Side-chain fit at the interface of a minibinder

The binder covers a largely helical surface on a polymerase beta nucleotidyltransferase domain-containing protein from Collinsella. This surface is mostly hydrophobic, with charged and polar groups scattered around it.

Target sequence: MSDKVDAILKKSIDDVARDVPGYRSVLTRREAIAVARRVLALFPVTAAALFGSFARGEQTDKSDLDFLISFSPSARAGDVEDVRVALEYATGRGVDVVSTLDGQSRQFRDSATRDGVKILG

Starting binder sequence: MSEEEKEFEEELEEALKEIEEMEKEGASLDEILQKQFEIFKKLVNNPYASKEQMKRMFLAILKYAEEMVNQ

The binder's second helix lies across target residues including Ser12, Val16, Tyr89 and Ala90, and the following loop meets Arg38. Its third helix runs from the target's Leu42 past Val85 to Leu9 and Lys4. Below, edited residues always belong to the binder, and three-letter names refer to the target unless marked otherwise. All structures and changes in binding are computed, and none has been checked by experiment.

The first design changes methionine 68 to lysine and valine 69 to alanine, near the end of the third helix. The methionine rests against Ile8, and the valine against Lys4, Val5 and Ile8. Predicted affinity is higher, and this design becomes the current lead. The lysine keeps the Ile8 contact, while the alanine touches Lys4 and Val5 and makes a backbone hydrogen bond to Lys4. A smaller side chain may let the helix end settle closer, though this design alone cannot separate the two edits.

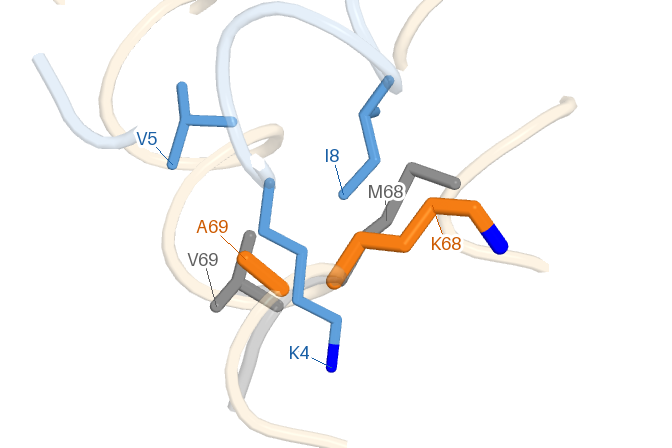
Valine 69 to alanine and methionine 68 to lysine near Lys4, Val5 and Ile8, with old side chains gray, new ones orange and target residues blue. In every panel, a dashed line is a polar contact in that particular model; the text counts only contacts that most of the models share.

One helical turn earlier, alanine 65 sits against Leu9. The next design changes it to valine and ranks far worse. No reliable bound structure emerges, so any explanation is an inference: the gap beside Leu9 may be too tight for a branched side chain.

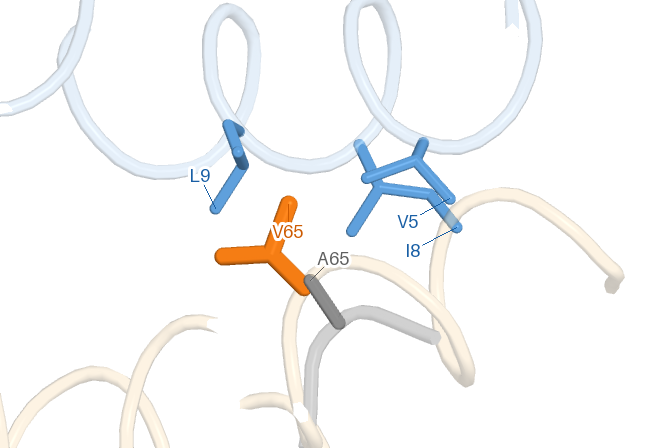
Alanine 65 to valine, laid onto the earlier design's pose, beside Val5, Ile8 and Leu9.

Alanine 69 to leucine edits the residue that now touches Lys4 and Val5. The predicted effect is strongly negative, and the binder cannot be placed with confidence. Leucine offers more hydrophobic surface, but probably needs more room than this helix end allows.

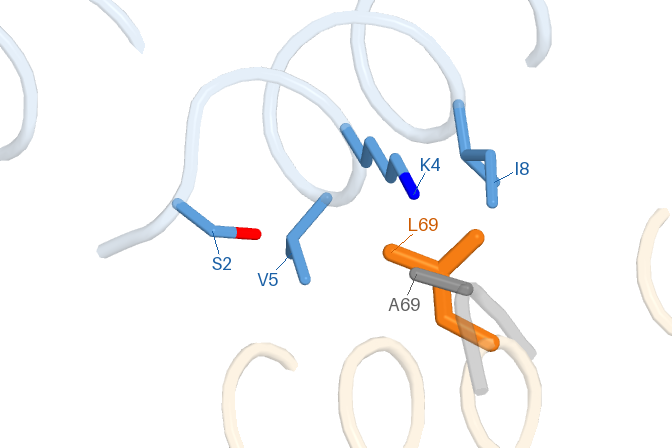
Alanine 69 to leucine near Ser2, Lys4, Val5 and Ile8.

Another design pairs lysine 55 to alanine with glutamate 66 to tyrosine, both in the third helix. The lysine only grazes Leu42, and the glutamate grazes Val5. Predicted affinity is much lower, with no dependable model of the complex. Losing the long lysine, adding a bulky ring, or both could be responsible.

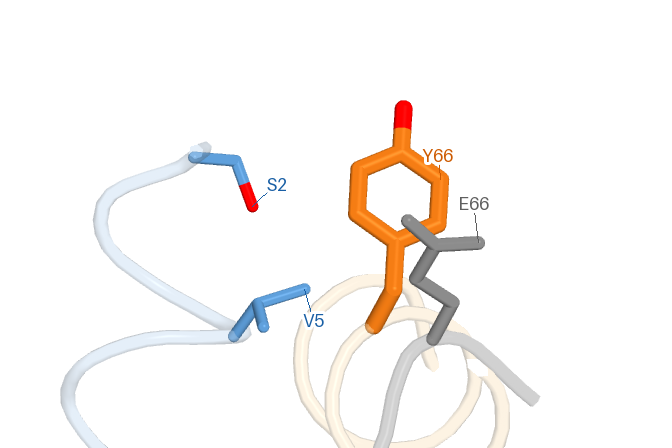
Glutamate 66 to tyrosine, laid onto the earlier design's pose, near Ser2 and Val5.

Leucine 62, midway along the same helix, lightly brushes Met1, Leu9 and Asp82. Changing it to phenylalanine is predicted to weaken binding greatly, and the binder's placement becomes uncertain. Light contact need not mean spare room, and a rigid ring may not fit where leucine does.

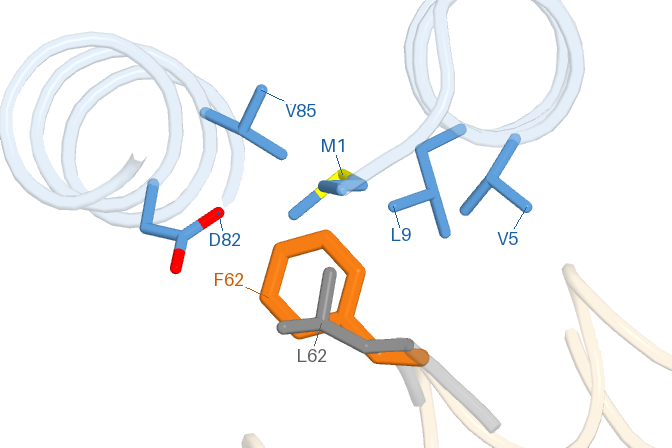
Leucine 62 to phenylalanine among Met1, Val5, Leu9, Asp82 and Val85.

Alanine 69 to valine restores the starting residue against Lys4 and Val5 while keeping the binder's Lys68. This design ranks far worse and yields no trustworthy pose. The comparison isolates position 69 and suggests that alanine matters to the earlier gain. Simple crowding is an incomplete explanation, however, since valine does fit in the starting design, next to methionine.

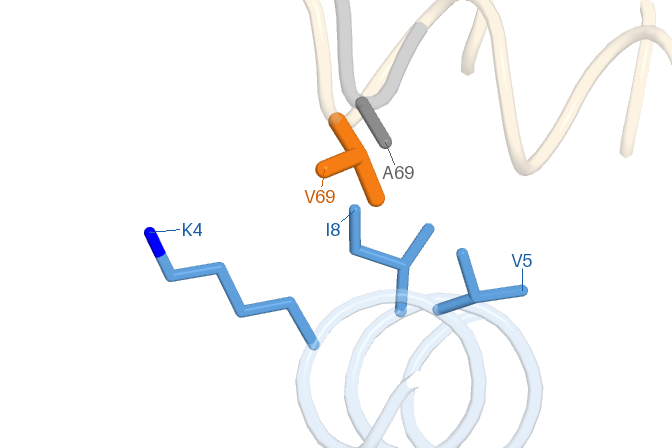
Alanine 69 to valine beside Lys4, Val5 and Ile8.

In the loop between the two contacting helices, asparagine 46 makes a backbone hydrogen bond to Arg38. With asparagine 46 to aspartate, predicted affinity is lower. The hydrogen bond persists, and the negative charge gains no salt bridge to the arginine. The contacts do not explain the loss.

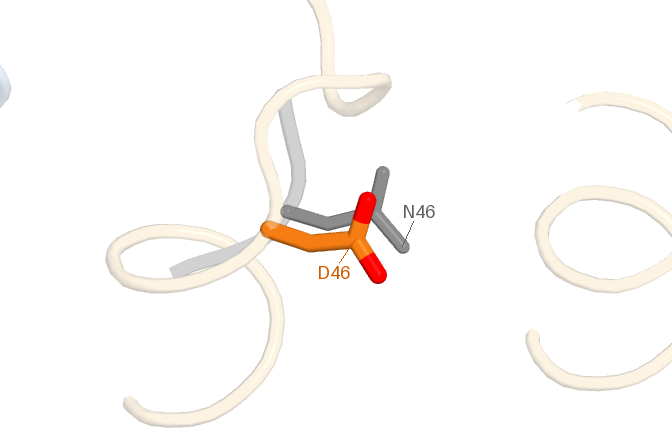
Asparagine 46 to aspartate, with no target residue close enough to be drawn.

Next come lysine 51 to glutamate and lysine 68 to phenylalanine, at opposite ends of the third helix. The former lysine lies against Ala41 and Leu42, the latter against Ile8. The predicted effect is about neutral, so the current lead stays. Glutamate retains only the Leu42 contact, and the phenylalanine hardly reaches Ile8. Both edits may be tolerated, or their effects may cancel.

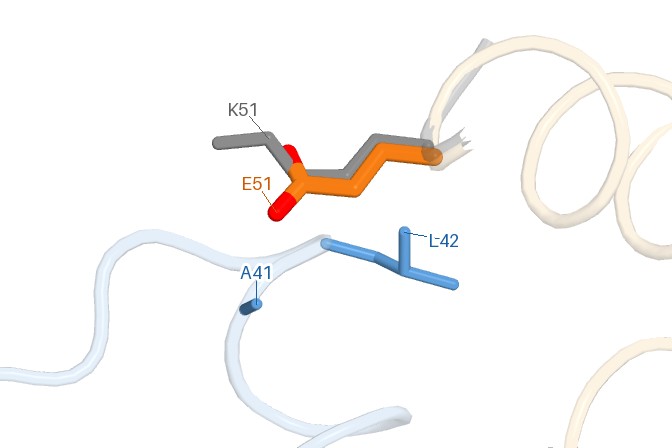
Lysine 51 to glutamate beside Ala41 and Leu42.

Lysine 51 to serine alters the same partner of Ala41 and Leu42, this time alone. The design ranks worse. Serine makes only a glancing contact with Leu42. Lysine and glutamate both have a carbon stem that can lie against that leucine, so length may matter more here than charge.

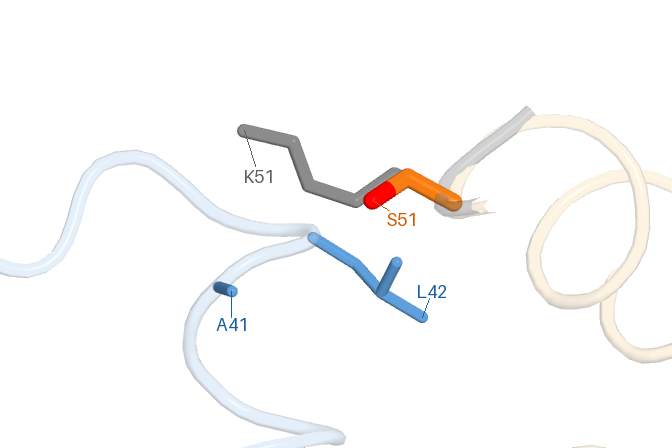
Lysine 51 to serine beside Ala41 and Leu42.

On the second helix, glutamine 34 rests against Val16. Changing it to lysine is predicted to strengthen binding, and the edit joins the current lead. The lysine keeps Val16, reaches Asp15 and Asp19, and forms a salt bridge with Asp19. It likely suits this spot because its stem covers a hydrophobic residue while its charged tip meets an acidic patch.

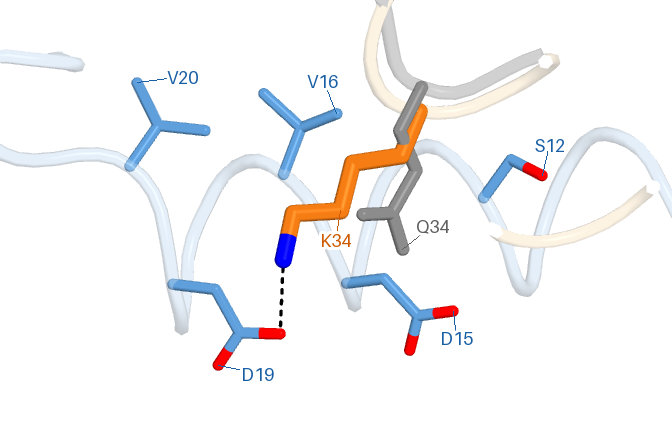
Glutamine 34 to lysine near Ser12, Asp15, Val16, Asp19 and Val20.

Valine 44, at the end of that helix, nestles against Val35, Val39 and Ala90, and its backbone hydrogen-bonds to Arg38. For valine 44 to alanine, predicted affinity is far lower. No convincing complex is found. Removing two methyl groups probably leaves a hydrophobic hollow unfilled, and may also unsettle the backbone near Arg38.

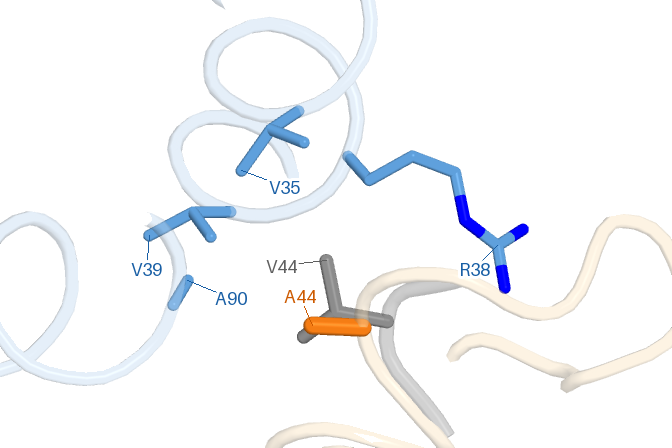
Valine 44 to alanine, laid onto the earlier design's pose, among Val35, Arg38, Val39 and Ala90.

Alanine 65 to arginine returns to the position facing Leu9. The predicted effect is large and negative. Arginine touches both Leu9 and Val85, and the binder's Leu33 picks up Leu9. However, the binder's Lys68 loses Ile8, its Ala69 no longer packs against Lys4, and its Lys55 loses a hydrogen bond to the Leu42 backbone. As with valine, extra bulk seems to be the problem, here apparently displacing the third helix.

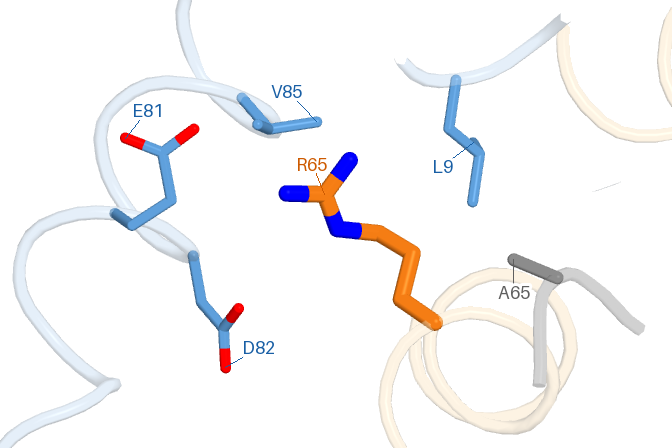
Alanine 65 to arginine, with the old binder laid onto the new pose, near Leu9, Glu81, Asp82 and Val85.

Phenylalanine 37, in the second helix, contacts Leu9, Ser12, Val16 and Tyr89 in the current lead. A design with phenylalanine 37 to isoleucine ranks far better and takes over as the current lead. Isoleucine keeps all these partners except Leu9, which the binder's Leu62 now packs against, and the binder's Phe58 gains Tyr89. The binder's Lys41 trades a hydrogen bond to the Ala90 backbone for packing there, and its Lys51 stops packing on Ala41. Removing the ring plausibly lets both helices seat more snugly.

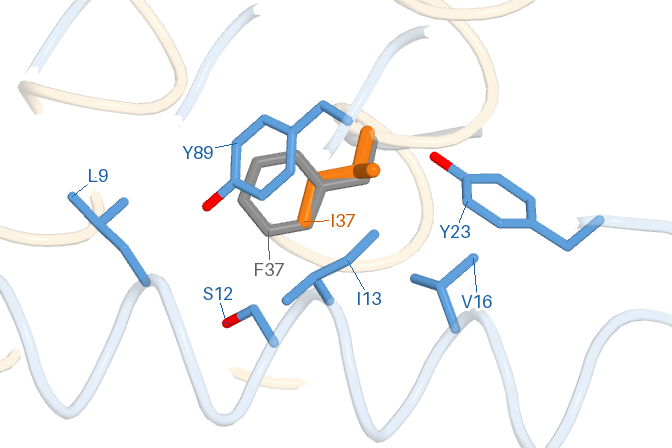
Phenylalanine 37 to isoleucine among Leu9, Ser12, Ile13, Val16, Tyr23 and Tyr89.

Isoleucine 61 meets Tyr89 from the third helix. Changing it to methionine is predicted to weaken binding. Methionine still touches Tyr89, and a few contacts appear elsewhere, but the binder's Phe40 loses Leu42, its Leu62 loses Leu9, and its Lys41 loses a hydrogen bond to Ser25. The longer, more flexible side chain may brace the interface less well.

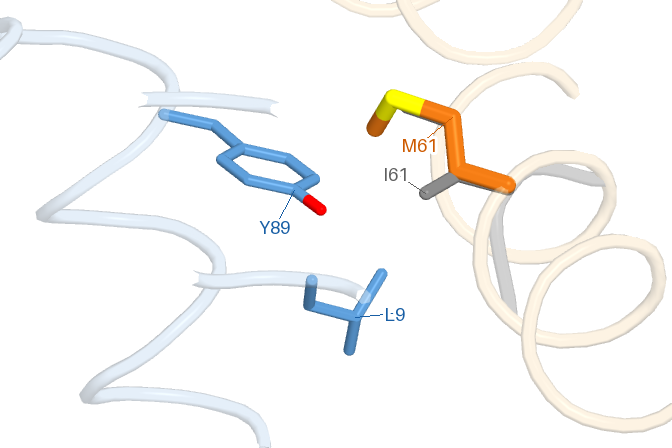
Isoleucine 61 to methionine near Leu9 and Tyr89.

Isoleucine 37 to leucine changes the shape, but not the size, of the residue touching Ser12, Val16 and Tyr89. Predicted affinity is lower. Leucine keeps those partners and adds Ile13 and Tyr23. Despite some further gains, the binder's Lys34 loses packing on Asp19, its Phe58 on Tyr89 and its Leu62 on Leu9. The latter two contacts arrived with isoleucine, suggesting that its branching near the backbone accommodates the neighbors better than leucine or phenylalanine does.

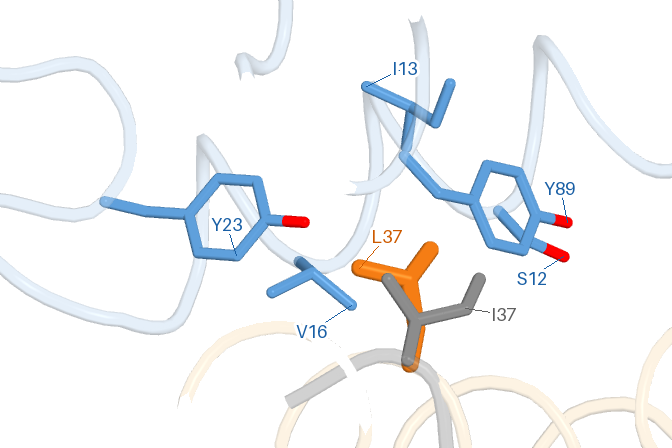
Isoleucine 37 to leucine among Ser12, Ile13, Val16, Tyr23 and Tyr89.

Asparagine 46 to aspartate is now tried on the current lead, where the asparagine's backbone still bonds to Arg38. The design ranks about the same, and the edit is not kept. The hydrogen bond again survives. Aspartate helps in neither background, and the contacts do not show why it costs something in only one.

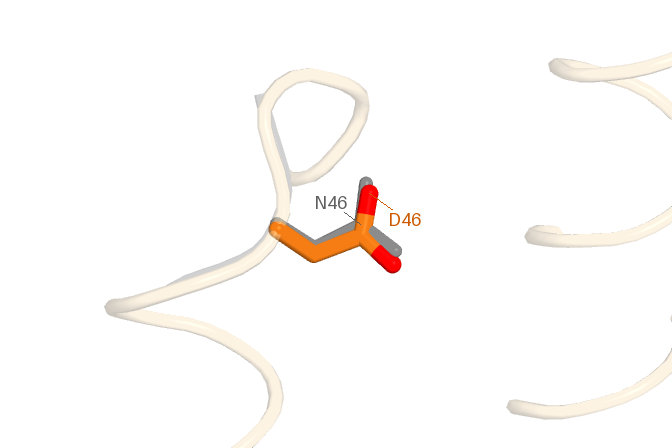
Asparagine 46 to aspartate, with no target residue near enough to appear.

The best design overall carries glutamine 34 to lysine, phenylalanine 37 to isoleucine, methionine 68 to lysine and valine 69 to alanine. It ranks far better than the start, and its interface is predicted with confidence.

Final binder sequence: MSEEEKEFEEELEEALKEIEEMEKEGASLDEILKKQIEIFKKLVNNPYASKEQMKRMFLAILKYAEEKANQ

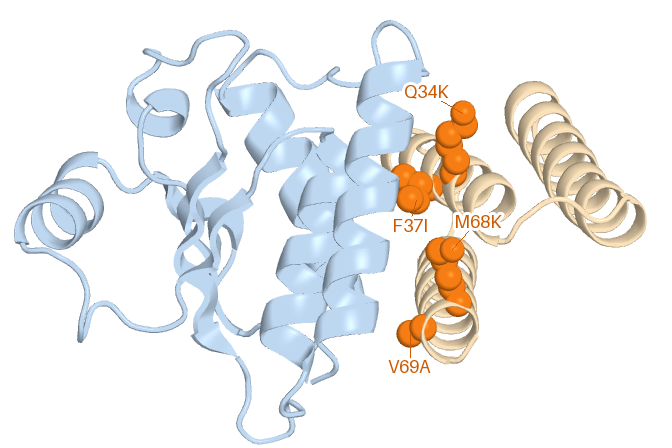
The whole final complex, with the target pale blue, the binder pale orange and side chains that differ from the start as orange spheres.

Against this target, the predictions favor a closely fitted hydrophobic core: isoleucine at binder positions 37 and 61 around Tyr89, valine at 44 against Val39 and Ala90, and leucine at 62 against Leu9. The binder's Phe40 and Phe58 complete this core, and backbone groups at positions 43, 44, 46 and 49 hold Arg38, although neither the phenylalanines nor those bonds are tested directly. At the rim, the predictions favor lysine at 34 to pair with Asp19, a long side chain at 51 to cover Leu42, and alanine at 65 and 69 along the target's first helix. They argue against enlarging positions 62, 65 and 69, shrinking 44 and 51, or adding a contact at the expense of the packing around it.